# Editing a minibinder against a Microbacteriaceae single-stranded DNA-binding protein

The target is a single-stranded DNA-binding protein from Microbacteriaceae.

Target sequence: MPDHLTLTGVVATPPRHVVTNSGLDIVSFRLASAQRRYDKSTSKWVDADTNWYTVSAFRQLAQNVLVSIERGQHVVVTGRLRIRSWEAGEKTGLSVEVDADAIGHDLSWGTSVHTRSLHSPSGSLLGQQGRDAEGFPSGQPLESHEPEEPEQAARVGSEALLPF

Starting binder: QSREERILEIADEQDRMMQAFEPVLQEILNIAEDELGASDDELERLFRDIWGPFMPEVDAFAAEYLAENQ

The two are predicted to dock like this:
Amino acid sequence: MPDHLTLTGVVATPPRHVVTNSGLDIVSFRLASAQRRYDKSTSKWVDADTNWYTVSAFRQLAQNVLVSIERGQHVVVTGRLRIRSWEAGEKTGLSVEVDADAIGHDLSWGTSVHTRSLHSPSGSLLGQQGRDAEGFPSGQPLESHEPEEPEQAARVGSEALLPF
Amino acid sequence: QSREERILEIADEQDRMMQAFEPVLQEILNIAEDELGASDDELERLFRDIWGPFMPEVDAFAAEYLAENQ
């Protein structure tokens, strides 16, 4: 029975991408999770050691990570845990890997802009706008079309350029 | 040197090691696919079997490098 976990942290390395000739996408990055502990001498919570994880994602999740996740961003990851022990001389340690089932931005640290993914061979971002070829209206997305979202290009561009 | 700066230096070295290993991983996956006919599921397992054992070196080397050069 596989072990599953959910963790939060910062993307410490740019996601690395490998793609096979058949089009299988694989992405991997290091995740740094800061720990806190109670310090009795000061009666305060203080930073402790950092936990390091290797996060890997495949297929559609990998594609979405490549366009959504950058070094320095805070994320939540859920997936399957794998632990490998290692020894180097007199030192020992653990390498902790997570095969991600899902990855998202940790909104405790910022905001994000969502775009729906469509996997149709003829699909495009236009098909994703919630309108299929049969004229099905995506009233929900369009009903959230608040006209006061006036020309958000400048706001979106500004947020996309913000250092964080 | 702050804790954040040390974390970033560790991350930079880990990234360099991963970047250097990436072409080797890519070549192995290409050979398995092109020469041995590996399926996508087999290529996923092969990735885990190559990448996973490399991570101990990433963890050990980066930490020791930063301790010695700080």
């Amino acid at each position: 029975m596989p072990d599953h976990l959910t963790l939060t942290g910062v993307v410490a390395t740019p996601p690395r991408h490998v793609v096979t000739n058949s089009g299988l996408d694989i992405v991997s990055f290091r995740l740094a999770s800061a720990q806190r502990r109670y310090d009795k001498s000061t009666s305060k919570w203080v930073d402790a050691d950092t936990n390091w994880y290797t996060v890997s994602a495949f297929r559609q999740l990998a594609q979405n990570v490549l366009v959504s996740i950058e070094r320095g961003q805070h994320v939540v990851v859920t997936g399957r845990l794998r632990i490998r022990s290692w020894e180097a001389g007199e030192k020992t340690g653990l390498s902790v890997e997570v095969d991600a089932d899902a990855i998202g931005h940790d909104l405790s640290w910022g905001t994000s802009v969502h775009t729906r993914s469509l996997h149709s061979p003829s699909g495009s971002l236009l098909g994703q706008q919630g309108r299929d070829a049969e004229g099905f209206p995506s009233g929900q997305p369009l009903e959230s079309h608040e006209p006061e979202e006036p020309e958000q290009a400048a706001r979106v561009g500004s947020e996309a350029l913000l250092p964080f | 040197q702050s804790r954040e700066e040390r974390i970033l230096e560790i991350a930079d070295e880990q990234d360099r090691m991963m970047q250097a290993f990436e072409p080797v991983l890519q070549e192995i996956l290409n050979i398995a696919e092109d020469e041995l006919g590996a399926s996508d599921d087999e290529l996923e397992r092969l990735f885990r079997d190559i990448w996973g054992p490399f991570m101990p070196e990433v963890d050990a080397f980066a930490a020791e490098y930063l301790a010695e050069n700080q």

All structures and outcomes here are computed predictions, and none has been tested by experiment.

## Helix 2 and the surface around target F58

The first design, E44Y, left predicted binding about the same as in the starting binder, which remained the baseline. The glutamate had touched target L24 and F58 and formed a salt bridge with target R59. Tyrosine gave up L24 and the bridge, but lay against target I26, S56, A57 and F58 and hydrogen bonded to target D99 and the S56 backbone. Binder F47 meanwhile lost touch with S56 and F58, so gains and losses may have cancelled.

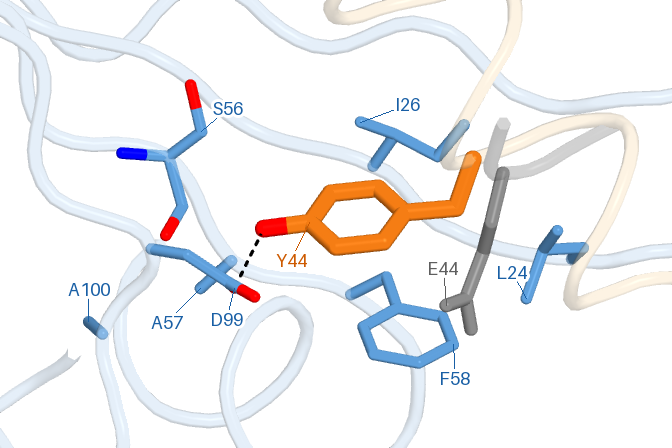
E44Y near target I26, S56, F58 and D99, with the old side chain gray, the new one orange and target residues blue. The close-ups each come from a single predicted structure, whose polar contacts are dashed; only those that persist from model to model count as bonds in the text.

L43I also made no real difference to the modelled interaction and was not kept. Leucine had rested on target T20, whereas isoleucine, which branches closer to the backbone, met target L24. One nonpolar contact seems to have substituted for another.

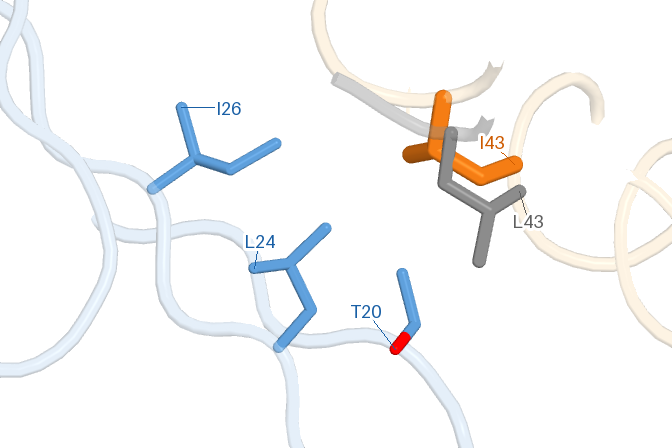
L43I with target T20, L24 and I26.

D34K and F47R together were predicted to weaken binding greatly and were dropped. In helix 1, binder D34 had hydrogen bonded to target N21, which lysine only grazed. In helix 2, binder F47 had covered target I26, S56 and F58; arginine kept I26 and hydrogen bonded to S56 but left F58. Putting a charge on this largely hydrophobic patch was plausibly costly, though the pair cannot separate the two effects.

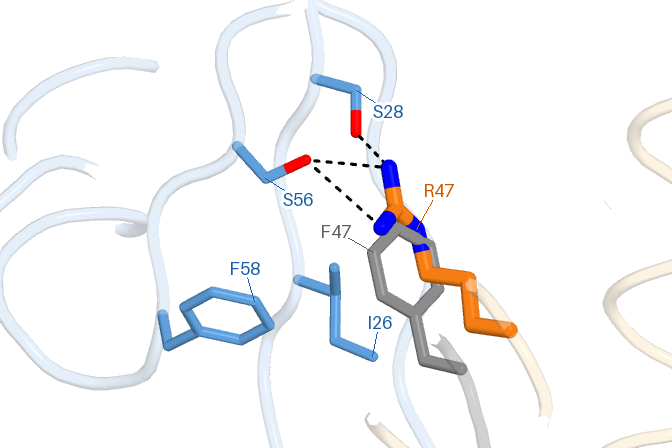
F47R with target I26, S28, S56 and F58.

## Helix 1 along the target's strands and loops

With E22K, the modelled interaction got stronger, and this design became the baseline. The glutamate had formed a salt bridge with target R16 and touched target V18. Lysine kept V18 and hydrogen bonded to the backbone of target H17 instead. Its long chain and terminal amine suit a nonpolar side chain beside a backbone carbonyl, and binder D15 was still there to pair with R16, which may be why the bridge was expendable.

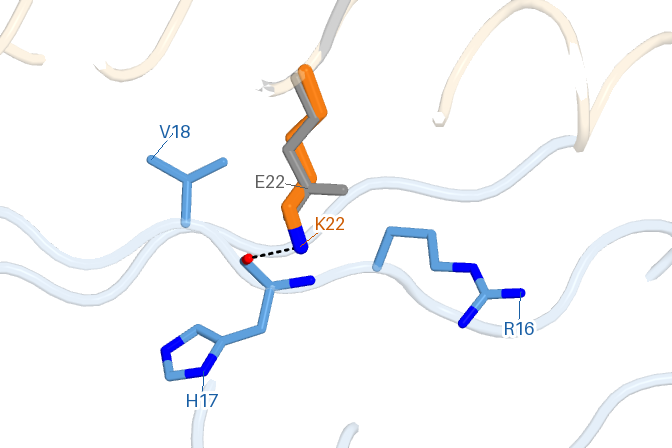
E22K with target R16, H17 and V18.

Next came R3Q with L8F, a combination that was predicted to bind more tightly and was carried forward. Glutamine lost the arginine's salt bridge with target D47 and its hydrogen bonds to the target Q35 and D49 backbones, but still touched target A34 and D47 and bonded to target A48 and T50. Leucine had touched target A12 and R71; phenylalanine extended that footprint to target V10 and G72, while losing a backbone hydrogen bond to R71. Broader coverage by the ring is an attractive explanation, but neither edit was tested alone.

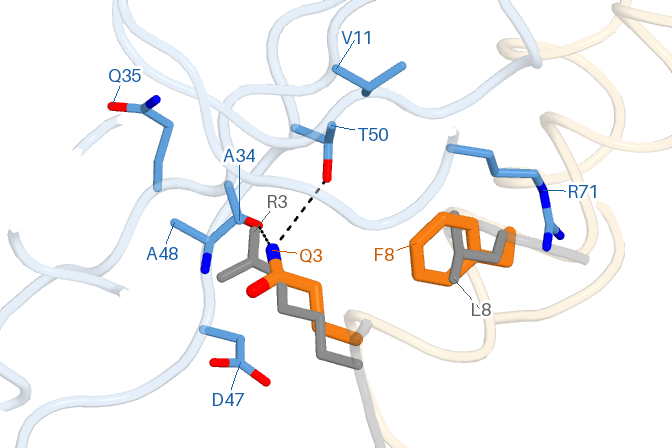
R3Q and L8F with target V11, A34, Q35, D47, A48, T50 and R71.

The design carrying Q26R and W51H scored far below the baseline and was discarded. Arginine preserved the glutamine's hydrogen bond to the target V19 backbone and added contact with target V18. In helix 2, tryptophan had leaned on target S28 and hydrogen bonded to it, while the smaller histidine scarcely reached S28 or target T54. The loss of the large ring is the likelier cause, although the arginine may have contributed.

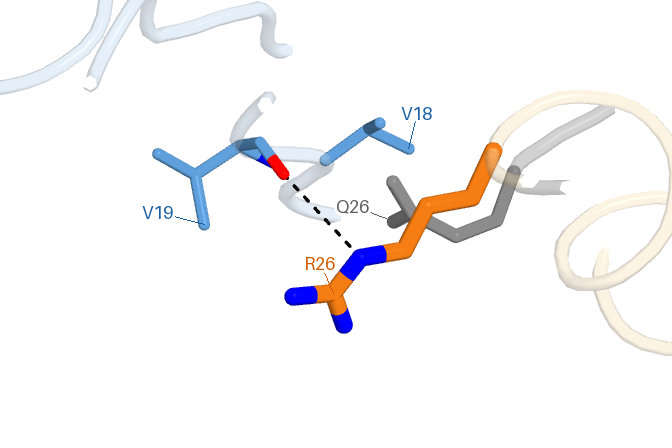
Q26R with target V18 and V19.

## Helix 2 from target I26 to K91

P56M was predicted to strengthen binding and joined the baseline. Proline had contacted target W86 and S95; methionine contacted W86 and target R84, which binder P53 ceased to touch steadily. A flexible, nonpolar side chain can fit against both a tryptophan ring and an arginine's hydrocarbon stem. Removing a proline may also have eased strain in the helix.

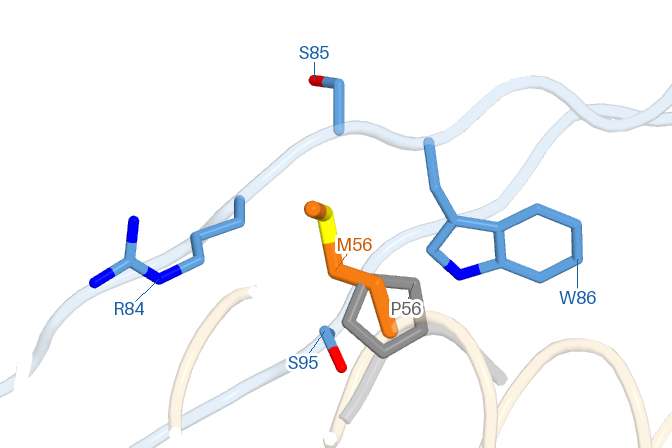
P56M with target R84, S85, W86 and S95.

Under F47K, the modelled interaction got much weaker, so phenylalanine stayed. Its contacts with target I26, S56 and F58 all vanished, and the binder shifted, leaving the lysine against L162 near the target's C-terminus. Even helix 1 lost contacts, at binder Q14 and K22. This single edit suggests that F47 anchors the pose, and that a positive charge here could also account for the result with F47R.

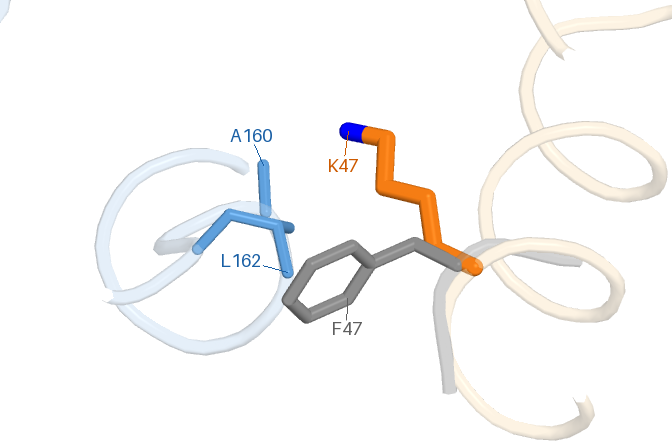
F47K with target A160 and L162, the old binder laid onto the new pose.

A67E scored level with the baseline and was not adopted. Alanine had no lasting contact with the target, and glutamate formed a salt bridge with target K91. Ion pairs at the edge of an interface compete with water, which may explain why this one added so little.

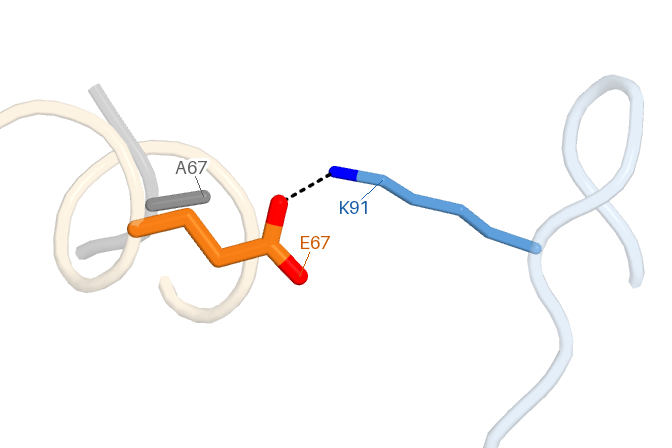
A67E with target K91.

## The binder's acidic side chains

Predicted binding was essentially unchanged by E4Y, and the baseline stood. The glutamate in helix 1 had no steady partner, whereas tyrosine reached target V10, A34, H74 and W109. The contacts do not explain why this added surface brought no gain.

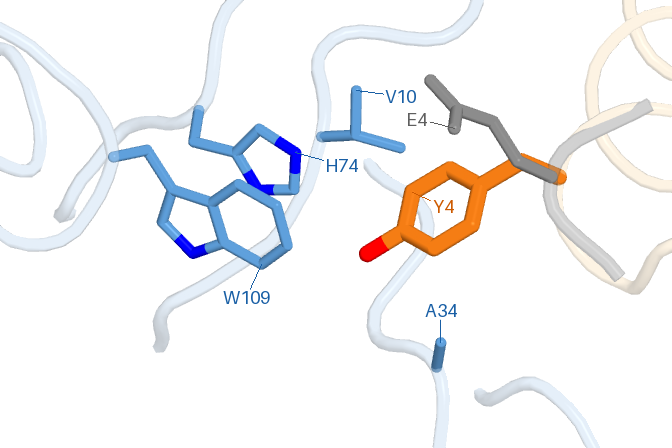
E4Y with target V10, A34, H74 and W109.

Combining D12E with E44D gave a design predicted to bind far more weakly, and both edits were dropped. Each preserved charge but altered length by one carbon. The longer side chain at binder position 12 lost its salt bridge with target R71. The shorter one at position 44 kept target F58 and the R59 bridge but lost target L24, as did binder D40. Since E44Y had given up L24 without a net penalty, the R71 bridge is a reasonable suspect, though unproven.

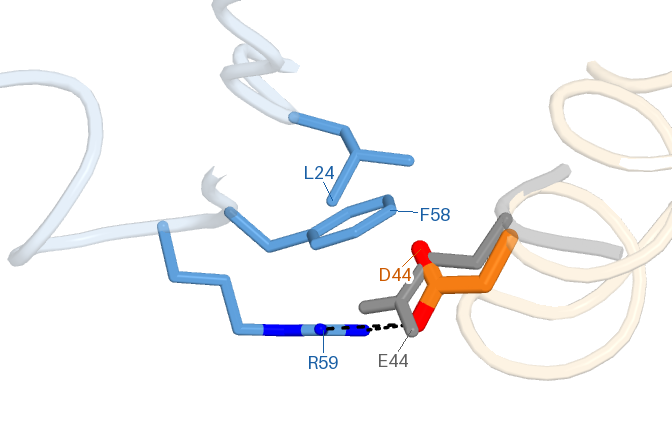
E44D with target L24, F58 and R59.

D15E with P53L neither strengthened nor weakened the modelled interaction appreciably, and the pair was set aside. Like aspartate, glutamate lay against target T13 and P14 and paired with target R16, so this site apparently accepts either length. In helix 2, proline and leucine alike only brushed target R84. New salt bridges from binder D49 to target R82 and R84 brought no net benefit.

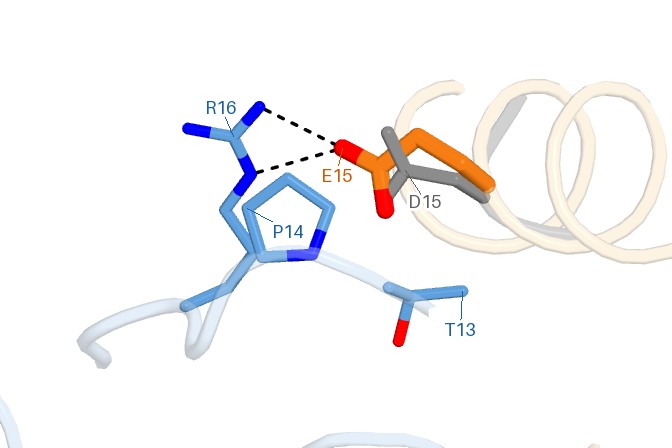
D15E with target T13, P14 and R16.

## The helix 1 face between target W52 and N21

A11G was predicted to bind about as well as the baseline and was not retained. The alanine's methyl group had sat against target A12 and W52, and glycine made only glancing contact with those residues and target T13. The methyl itself therefore seemed to contribute little.

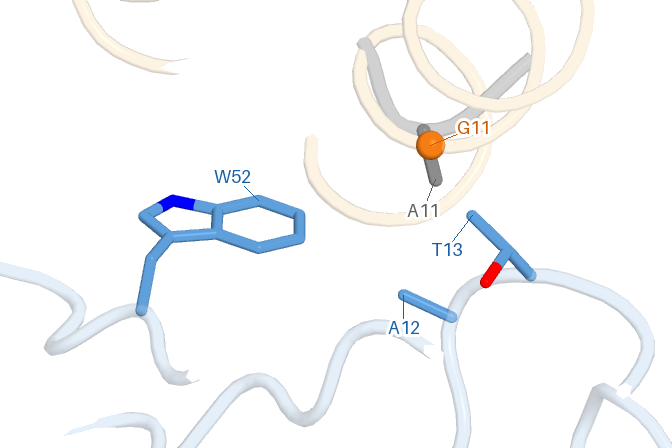
A11G with target A12, T13 and W52.

When A11G was paired with Q26N, the design again scored on a par with the baseline, which stayed in place. Glycine loosened the same contacts as before. Asparagine, though shorter than glutamine, kept the hydrogen bond to the target V19 backbone and also touched target V18. Either amide could apparently serve this exposed strand edge.

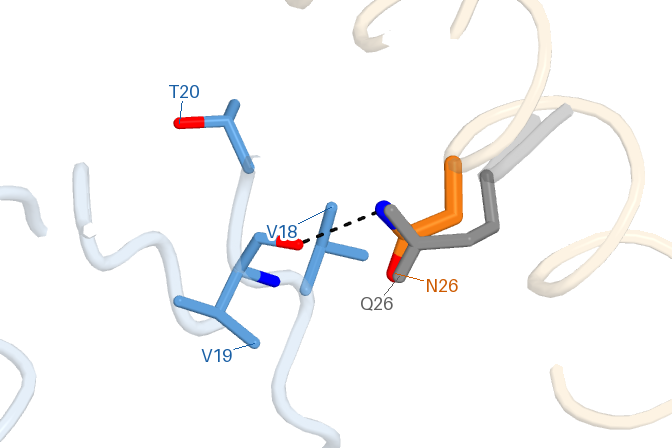
Q26N with target V18, V19 and T20.

E33H had no clear effect on predicted binding and was left out. The glutamate had hydrogen bonded to the backbone of target N21 and S22 and to the S22 side chain. Histidine stayed against both residues without those bonds. Binder N30 picked up a bond to the N21 backbone and binder L29 met target T20, perhaps making up the difference.

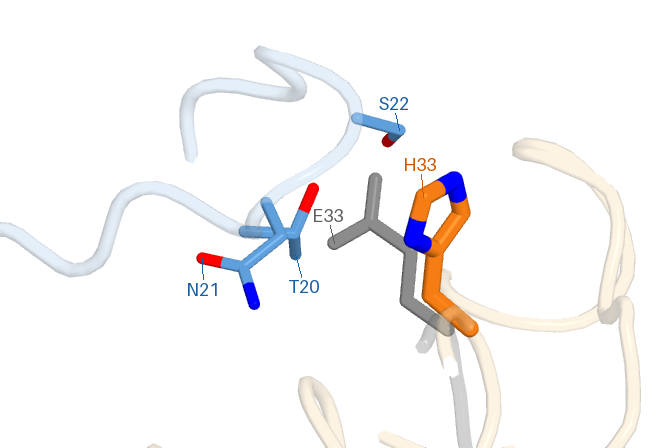
E33H with target T20, N21 and S22.

The design with A11L scored far below the baseline, and alanine was kept. Leucine still touched target A12 but lost target W52 and met target F164 in a shifted pose. Binder Q3 also came away from target A34, D47 and A48. Taken with the tolerance for glycine, this suggests that helix 1 lies too close to the target here to admit a bulky side chain.

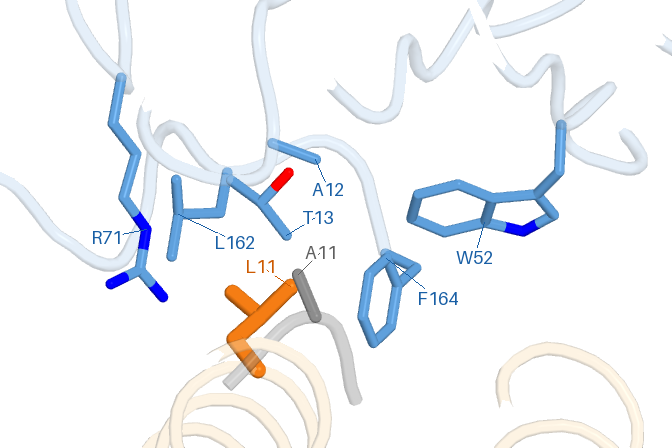
A11L with target A12, T13, W52, R71, L162 and F164.

## Contacts with target T20 and R30

With L43M, the modelled interaction held steady, and the baseline did not change. Methionine rested on target T20 just as leucine had. Along with L43I, this points to a position that accepts several medium-sized hydrophobic residues.

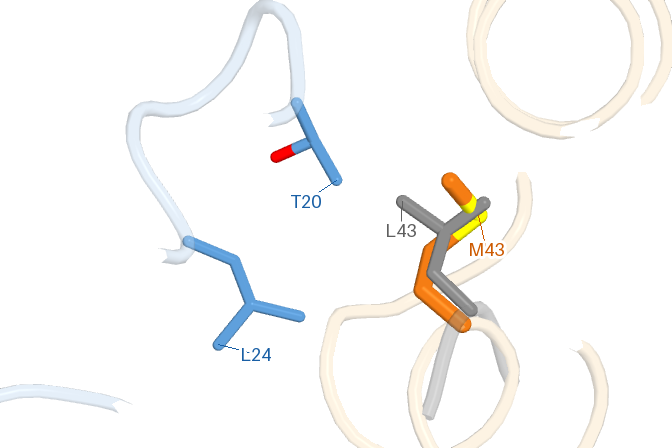
L43M with target T20 and L24.

M18Y was predicted to weaken binding sharply and was not carried forward. Methionine had lain along target R30, whereas tyrosine contacted target R16 instead. Binder Q14 lost contact with target W52, binder F47 with target S56, and binder M55 moved from target T54 to R30. The rigid ring probably could not fill the methionine's space, disturbing contacts on both helices.

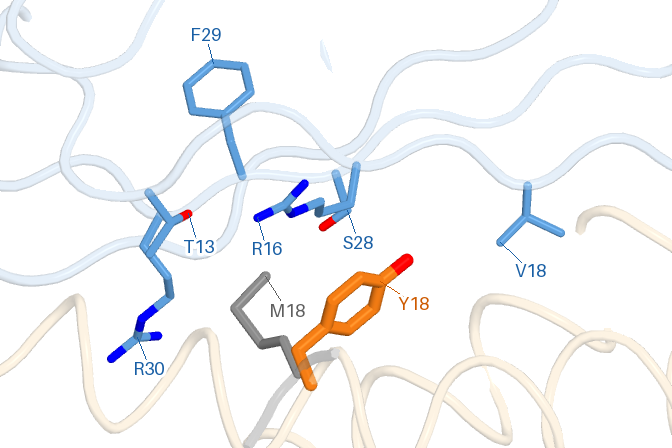
M18Y with target T13, R16, V18, S28, F29 and R30.

## What the predictions favor for this target

The best design carried R3Q, L8F, E22K and P56M. It was predicted to bind far more tightly than the starting binder, with a confidently modelled interface.

Final binder: QSQEERIFEIADEQDRMMQAFKPVLQEILNIAEDELGASDDELERLFRDIWGPFMMEVDAFAAEYLAENQ

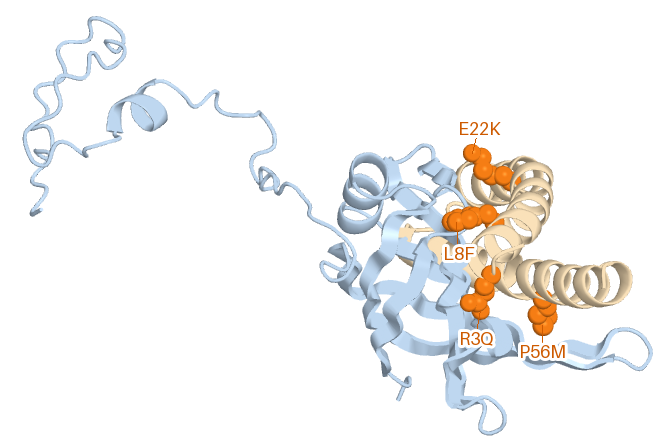
The whole final complex, with the target pale blue, the binder pale orange and the side chains that differ from the start as orange spheres.

The predictions favor a binder with well-fitted nonpolar side chains at the centre of the interface. The clearest preferences were for F47 over target I26, S56 and F58, a flexible M18 along target R30, and a small residue at position 11 beside target A12 and W52. Methionine at 56, against target R84 and W86, and lysine at 22, at the target H17 backbone, each improved predicted binding alone. Q3 and F8 were favored as a pair. On less direct evidence, W51 at target S28 and D12 at target R71 are worth preserving.

Binder position 43 tolerated several hydrophobic residues, 15 either acid, 26 either amide and 33 a histidine, while extra contacts from positions 4 and 67 brought no predicted gain. The predictions argue against a positive charge at 47, bulk at 11 and tyrosine at 18, and against assuming that an edit is harmless because it preserves charge.